Minibinder design against a single-stranded DNA-binding protein

The target was a single-stranded DNA-binding protein from the Terrabacteria group.

Target sequence: MMNEVVLVGRLTKDPEVVTTENNKKRALITLAVPRKFKNVDGIYETDFIRIVLWNVIALNTKEYCKSGDLLGVKGRIQINSYKDSEENTHYSTDIIAEKITFLTSKKANDVQETIEEEE

Starting binder sequence: DEEAAIEALVLALTLDEGEEEFVIQDGNIRVYRVRRGDYSFLFVYVYDDGEEVATFVYVENVTADEALNDVRRLVRRRR

A model of the two together, with the target as the first chain:
Amino acid sequence: MMNEVVLVGRLTKDPEVVTTENNKKRALITLAVPRKFKNVDGIYETDFIRIVLWNVIALNTKEYCKSGDLLGVKGRIQINSYKDSEENTHYSTDIIAEKITFLTSKKANDVQETIEEEE
Amino acid sequence: DEEAAIEALVLALTLDEGEEEFVIQDGNIRVYRVRRGDYSFLFVYVYDDGEEVATFVYVENVTADEALNDVRRLVRRRR
């Protein structure tokens, strides 16, 4: 059996990490992923795909990424349900990150390291 | 360039194990090289308790030792 999602896109905002009541770290990020095909009007639309990050993955993504950065995500689809006050069942679909791949540049890191590690 | 960066990220997520050339390991960090067409990428994997928790991709001309040291510095700052 397989449940796998692979995405490459641009981060839409700086990640923010919160601590849940169960003392887990969580971040919600959104990737802008352009479609490879045109719609009926001849335009390439962009999907804005929300991804849930937990614990070390959330912390790493906040540390290594900022708005506008390209990154890669491998994850899984998770379906959740709840009932409203009228007993109607609602379903949600989440993408849960399992691995994040970061793009890095030696030139940018060298400059940042020099400034931050002043001795 | 952006095309190389996208290709490297896609490769890092979809490559099967036999397509990567091992270069160096230091502790919980492993560096591999992948060649595609005219590109040569470095993939740096970080492990925690035997689980891969992060991958860093370099599309520029850097040595494996430089990439390893850069990632070690990046992960050290988080702690």

Binding was never measured, and every structure and outcome described here came from computational prediction.

The first mutant changed the starting design by Val10Thr, in helix 1, where the valine had only grazed target Val8. It came out ahead in the prediction and became the parent, the best design so far and the basis for further changes. Threonine touched Val8 just as lightly, so the contacts did not explain the gain; a more polar side chain may have suited this peripheral site.

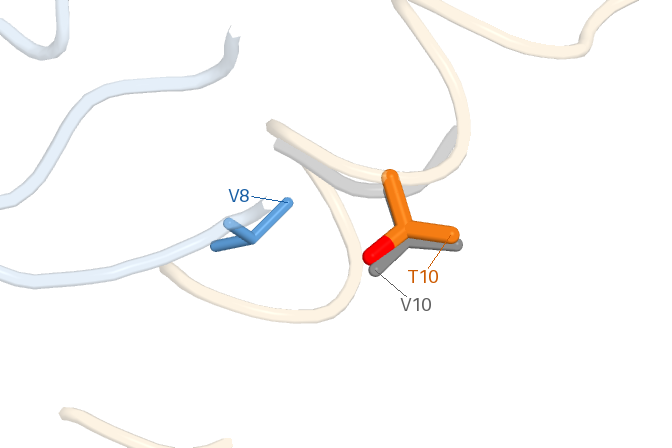
Val10Thr beside target Val8, with the old side chain in gray, the new one in orange and target residues in blue. Throughout, dashed lines are the polar contacts of just the one model drawn; the description keeps to bonds found in a majority of the models.

Phe43Ile + Thr55Ala paired a strand 3 residue that had no lasting target contact with a strand 4 threonine that lay against target Thr101 and hydrogen-bonded, backbone to backbone, with Phe102. The mutant came out level, and the parent was kept. Ala55 preserved both interactions, which suggested that the threonine's hydroxyl was dispensable, while Ile43 stayed out of the interface.

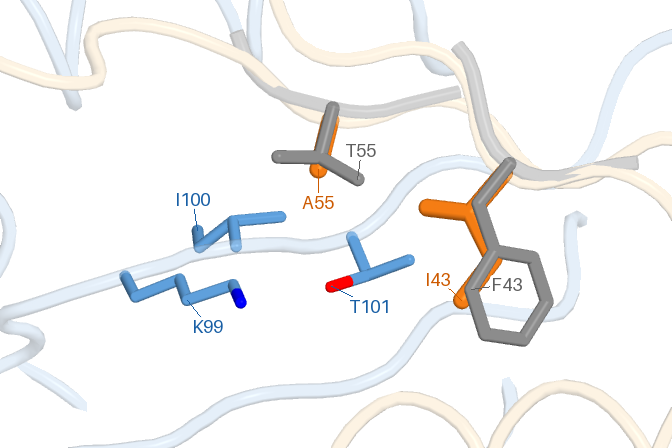
Phe43Ile + Thr55Ala with target Lys99, Ile100 and Thr101.

Leu74Met altered a helix 2 leucine that brushed target Tyr64 and Thr104. The prediction put it even with the parent, and it was not retained. The flexible methionine rested more fully on Thr104, apparently to little benefit.

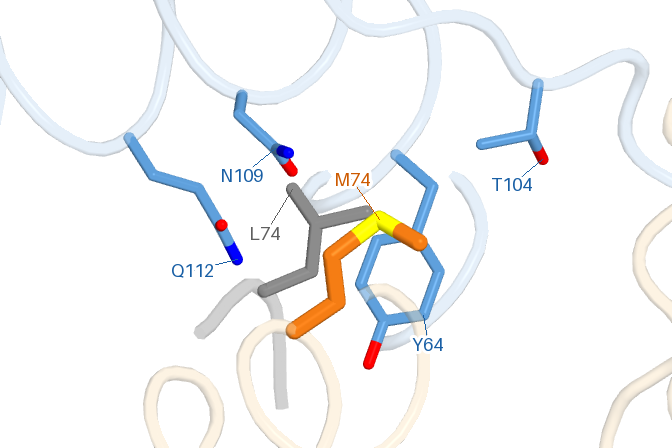
Leu74Met with target Tyr64, Thr104, Asn109 and Gln112.

Leu9Ile reshaped a helix 1 residue nestled among target Val8, Leu70, Leu71, Thr101 and Leu103. This mutant came out behind. Isoleucine kept most of those neighbors but lost Leu103, and binder Ala12 and Leu13 lost their packing against target Thr101 and Lys99, respectively. Branching next to the backbone probably fitted this largely hydrophobic patch less well.

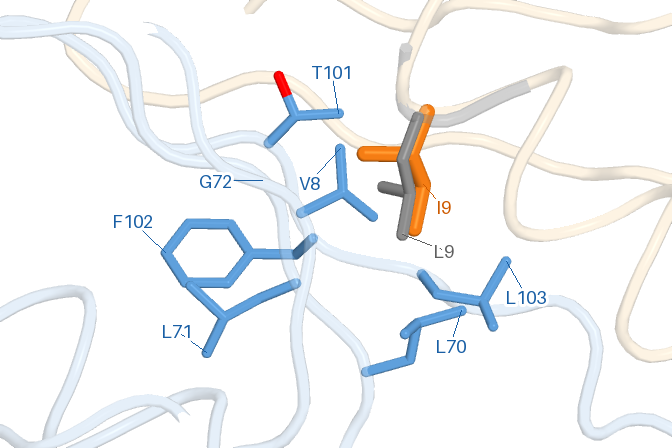
Leu9Ile among target Val8, Leu70, Leu71, Thr101 and Leu103.

Leu9Tyr replaced the same leucine, on the same patch, with an aromatic residue. It came out far behind in the prediction. Tyrosine held only target Leu103, and the binder shifted, parting its Ala5 from Leu103 and its Ala12 from Thr101. The rigid, polar-tipped ring was likely too large for the space leucine had filled.

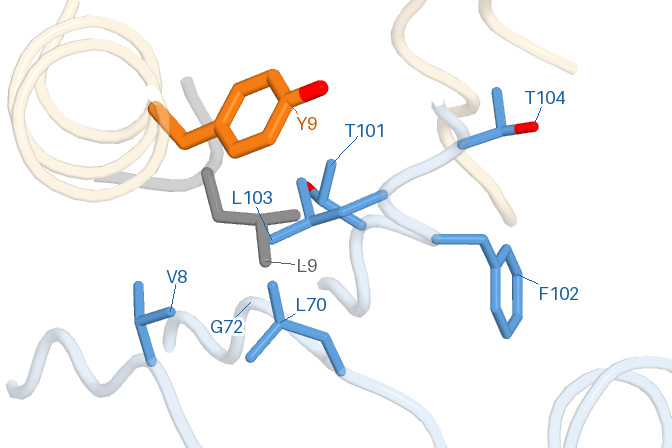
Leu9Tyr with target Val8, Leu70, Thr101 and Leu103.

Leu9Asn + Thr10Phe changed that leucine together with its neighbor, which lightly touched target Val8. The pair finished far behind the parent. Asn9 made no lasting contact, and the binder moved so that Phe10 lay on target Val6, Val8, Gly72, Thr101 and Leu103. A polar amide probably suited the patch poorly and the ring took its place, although neither change was tested alone.

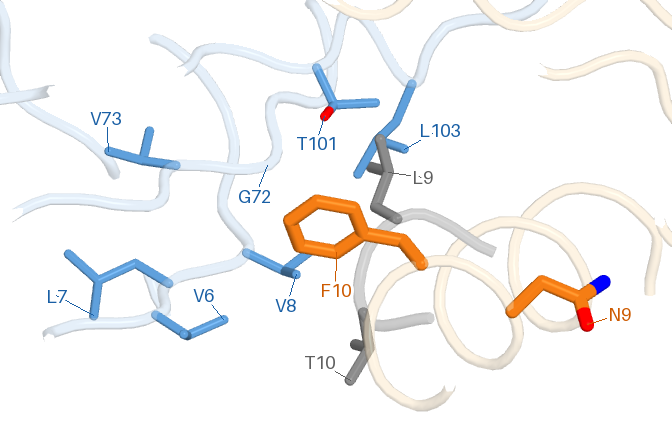
Leu9Asn + Thr10Phe with target Val6, Val8, Gly72, Thr101 and Leu103.

Ala12Leu enlarged a helix 1 residue that sat against target Thr101. The prediction placed it far behind. Leucine still reached Thr101, but binder Leu13 lost its packing on target Gly72 and Val73 and its backbone hydrogen bond to Lys74. The extra bulk seemed to prop this part of the helix away from the target.

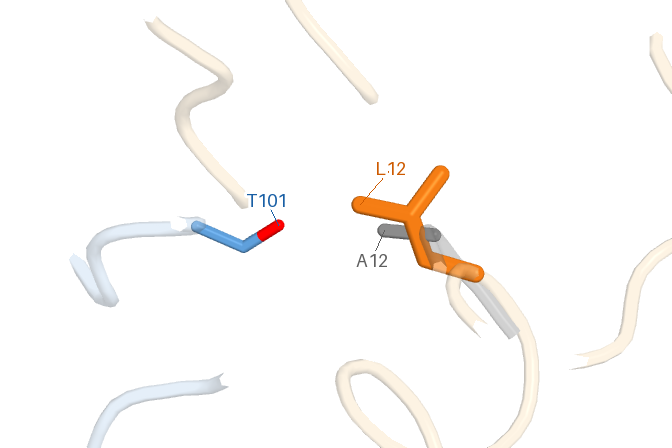
Ala12Leu beside target Thr101.

Thr55Ala + Val57Ala trimmed strand 4 residues that both leaned on target Thr101 and paired with the target's backbone. This mutant came out ahead and became the parent. The backbone pairing with target Phe102 and Thr104 survived, while Ala57 gave up the packing on Thr101 and a further hydrogen bond to Thr104. Smaller side chains may have let the strands settle together more easily. The earlier level result with Thr55Ala pointed toward position 57, but Val57Ala was never isolated.

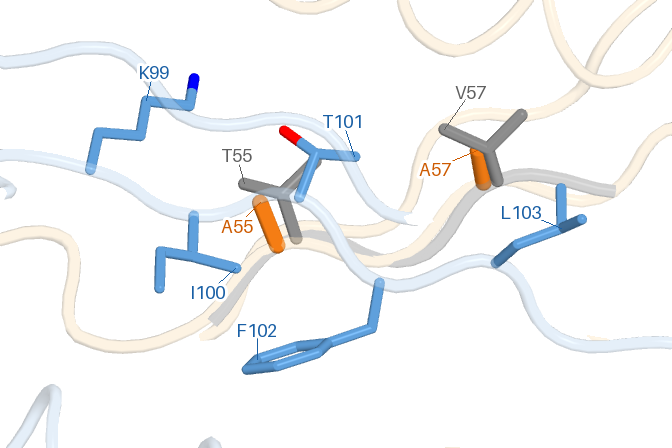
Thr55Ala + Val57Ala along target residues Lys99 to Leu103.

Val59Thr + Leu74Met combined a loop valine that skimmed target Leu103 and Thor104 with the helix 2 leucine, now just touching target Tyr64. It came out neither ahead nor behind, so the parent stood. Thr59 only brushed Leu103, and Met74 packed against Tyr64 and Thr104 without any predicted advantage.

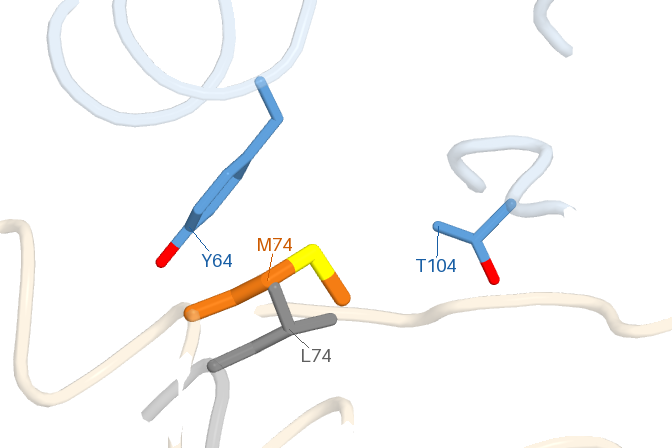
Leu74Met with target Tyr64 and Thr104.

Asp26Glu + Leu74Met joined the same leucine change to one in strand 1, where the aspartate had no regular target contact. The prediction was a tie, and neither change was kept. Met74 lay on target Thr104, and Glu26 kept the charge while remaining outside the interface, which probably explained its lack of effect.

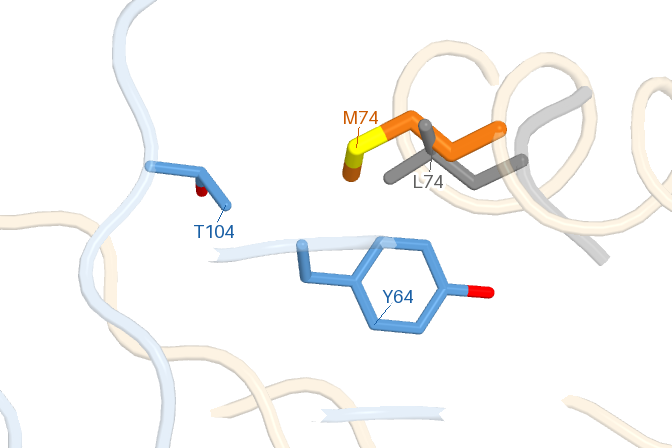
Leu74Met near target Tyr64 and Thr104.

Tyr58Trp + Glu60Tyr changed a strand 4 tyrosine that rested on target Thr104 and a loop glutamate with no stable partner in this parent. The mutant came out far behind. Trp58 still met Thr104 and Tyr60 gained target Ser105, so the contacts did not account for the drop. Added aromatic bulk or the lost negative charge could have been responsible.

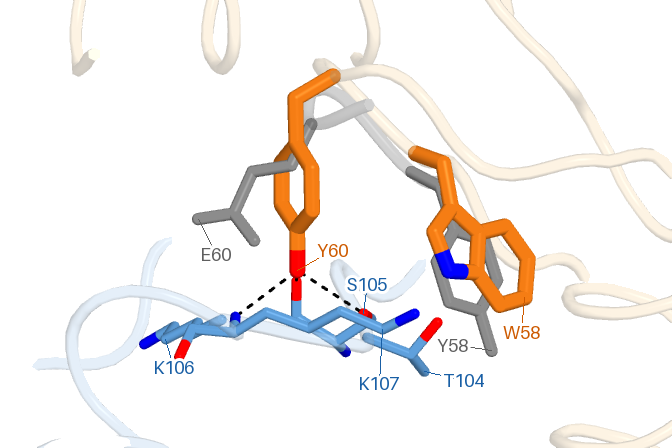
Tyr58Trp + Glu60Tyr with target Thr104, Ser105, Lys106 and Lys107.

Ala12Ser + Glu60Asp altered the alanine against target Thr101 and the same unengaged glutamate. In the prediction it came out ahead, and both changes passed into the parent. Ser12 kept the packing and added a hydrogen bond to Thr101, while Asp60 settled on target Ser105. Binder Tyr58, Val59 and Glu66 also gained contact with target Ser105, Leu103 and Lys106, respectively. A small hydroxyl and a closer-fitting loop may each have helped, but their shares could not be separated.

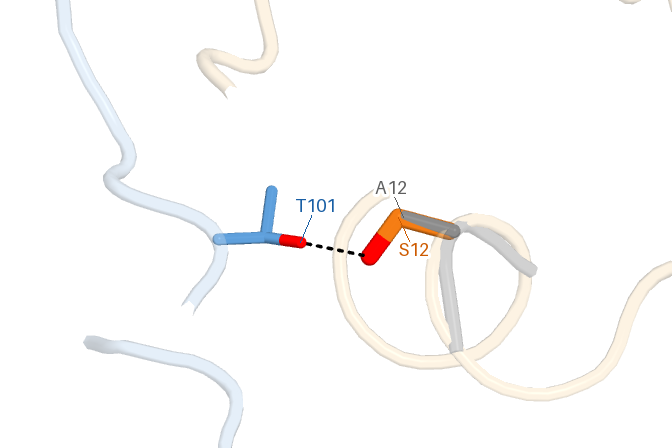
Ala12Ser beside target Thr101.

Ala54Val + Leu74Met changed a strand 4 alanine that grazed target Asn60 and the leucine that now rested on target Asn109. It came out behind the parent. Val54 reached target Tyr64 and Phe102, and Met74 moved to Thr104, but binder Asp70 left target Lys106 and binder Arg77 lost its salt bridge to Glu116. The new packing may have come at the expense of helix 2.

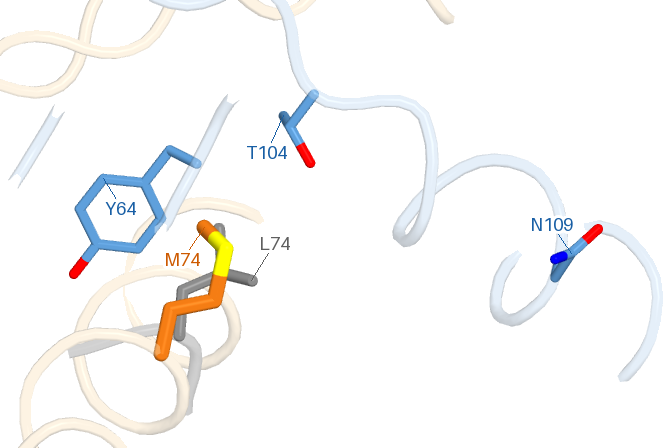
Leu74Met with target Tyr64, Thr104 and Asn109.

Tyr45Gln removed a strand 3 ring that scarcely reached target Lys99. The mutant drew level and was set aside. Glutamine touched Lys99 just as faintly, suggesting that the ring had contributed little to the interface.

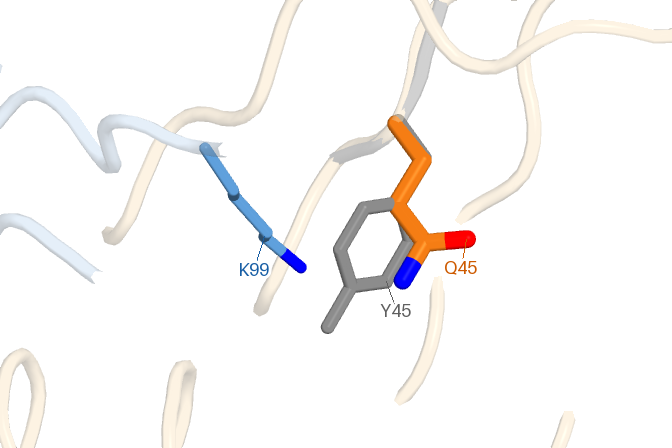
Tyr45Gln beside target Lys99.

Ile6Thr + Leu74Met changed a helix 1 isoleucine at the fringe of target Val8 and Leu70, along with the leucine on target Asn109. The prediction did not separate it from the parent, which stayed. Thr6 packed against Val8, Met74 against target Thr104 and binder Asp60 against target Lys106, but binder Leu9 lost target Leu103. Gains and losses may have canceled.

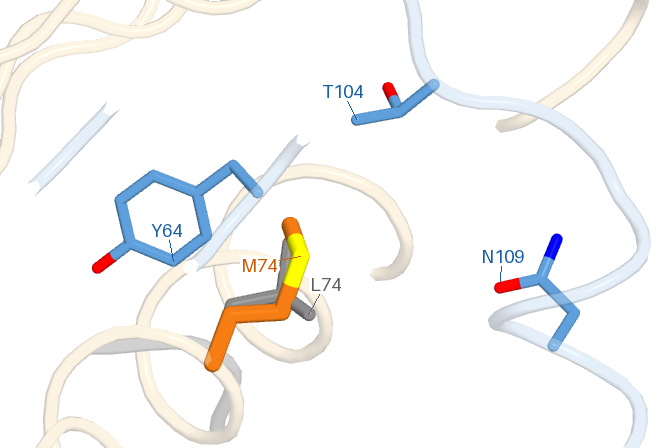
Leu74Met near target Tyr64, Thr104 and Asn109.

Glu7Leu + Leu74Met paired that leucine change with one at a helix 1 glutamate lacking any steady partner on the target. It came out even and was not carried forward. Leu7 found no hydrophobic partner on the target. Met74 spanned target Thr104 and Asn109, perhaps offsetting the lost salt bridge between binder Arg77 and target Glu116.

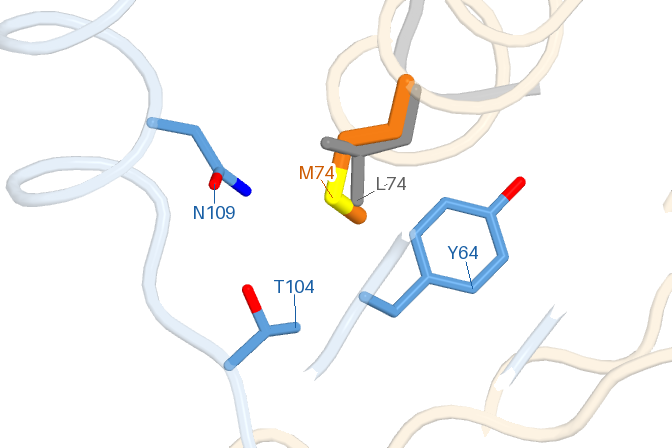
Leu74Met alongside target Tyr64, Thr104 and Asn109.

Ile6Thr + Ser40Thr revisited the isoleucine near target Val8 and Leu70, adding a change at a strand 3 serine outside the interface. The result was level, leaving the parent in place. Thr6 again packed on Val8, and Thr40 stayed unengaged. Position 6 appeared to tolerate a smaller, more polar branched residue.

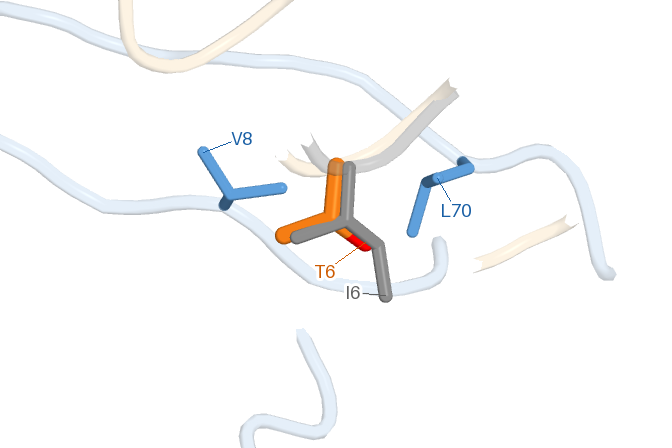
Ile6Thr with target Val8 and Leu70.

Ala54Val alone enlarged the alanine that brushed target Asn60. It came out behind in the prediction, showing that the valine was unfavorable even without Leu74Met. Val54 again met target Tyr64 and Phe102, while binder Asp70 left target Lys106 and binder Arg73 lost its salt bridge to Asp110. Both valine mutants thus shed helix 2 contacts, possibly because bulk here disturbed the fit of that helix against the target.

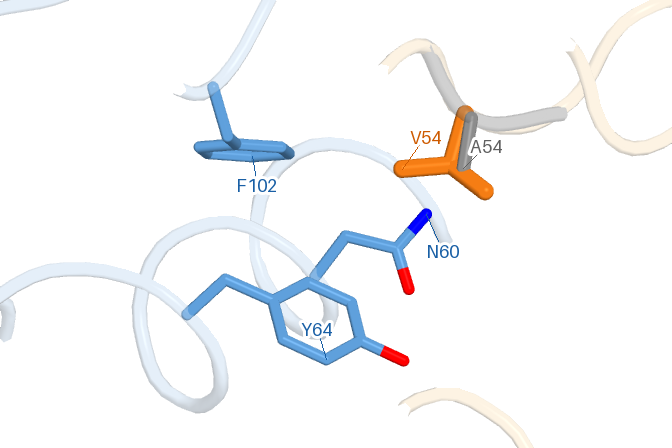
Ala54Val with target Asn60, Tyr64 and Phe102.

Glu52Lys + Arg78Thr changed a strand 4 glutamate salt-bridged to target Lys99 and a helix 2 arginine that lay on target Leu59 and Glu63 and hydrogen-bonded to Asn60. The mutant came out behind. Neither new residue held on to the target. Lysine was probably repelled by Lys99 and threonine too short to reach, though either could have caused the loss.

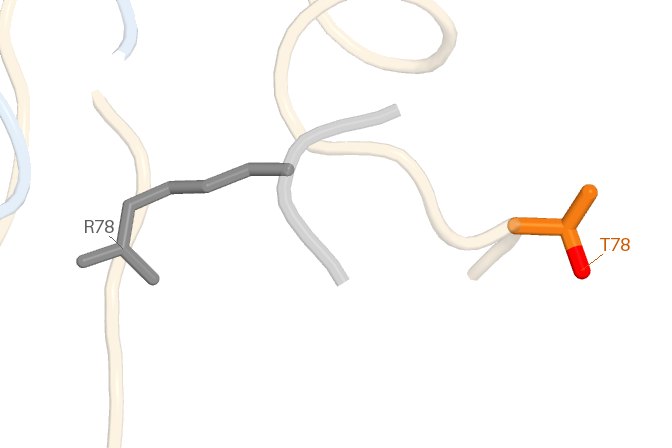
Arg78Thr, with the parent binder overlaid on the mutant's pose and no target residue near enough to be drawn.

The best design was the parent established by Ala12Ser + Glu60Asp. It carried Val10Thr + Ala12Ser + Thr55Ala + Val57Ala + Glu60Asp and came out far ahead of the starting design, with a confidently predicted interface.

Final binder sequence: DEEAAIEALTLSLTLDEGEEEFVIQDGNIRVYRVRRGDYSFLFVYVYDDGEEVAAFAYVDNVTADEALNDVRRLVRRRR

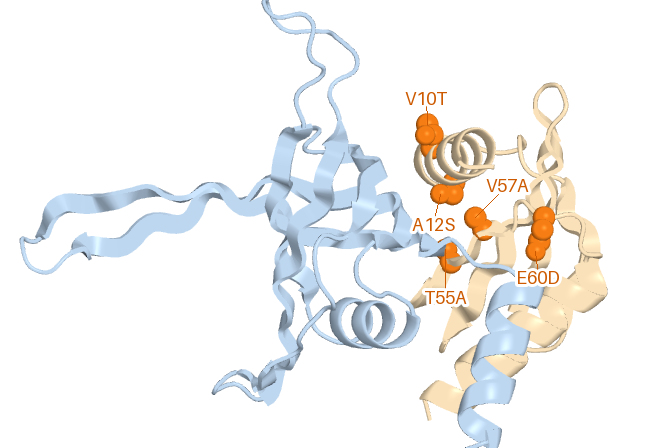
The final complex, with the target in pale blue, the binder in pale orange and side chains that differ from the start as orange spheres.

Overall, the predictions favored a binder that laid helix 1 on the target's hydrophobic sheet face and paired strand 4 with the backbone of target Phe102 and Thr104. On the helix, they preferred leucine at position 9, a small residue at 12, where serine could hydrogen-bond to target Thr101, and threonine over valine at 10, with binder Ala5 and Leu13 extending the packing. On the strand, the best design had alanines at 54, 55 and 57, with Phe56 and Tyr58 supplying aromatic contacts and Asp60 following in the loop.

Around this core, the predictions favored keeping binder Glu52 opposite target Lys99 and the long Arg78 beside target Asn60, while binder Arg73 and Arg77 met the target's acidic Asp110, Glu113 and Glu116. They disfavored isoleucine or tyrosine at binder position 9, a polar residue there combined with phenylalanine at 10, added bulk at 12 or 54, and larger aromatics at 58 and 60 together. Methionine at 74 and changes outside the interface brought no predicted gain.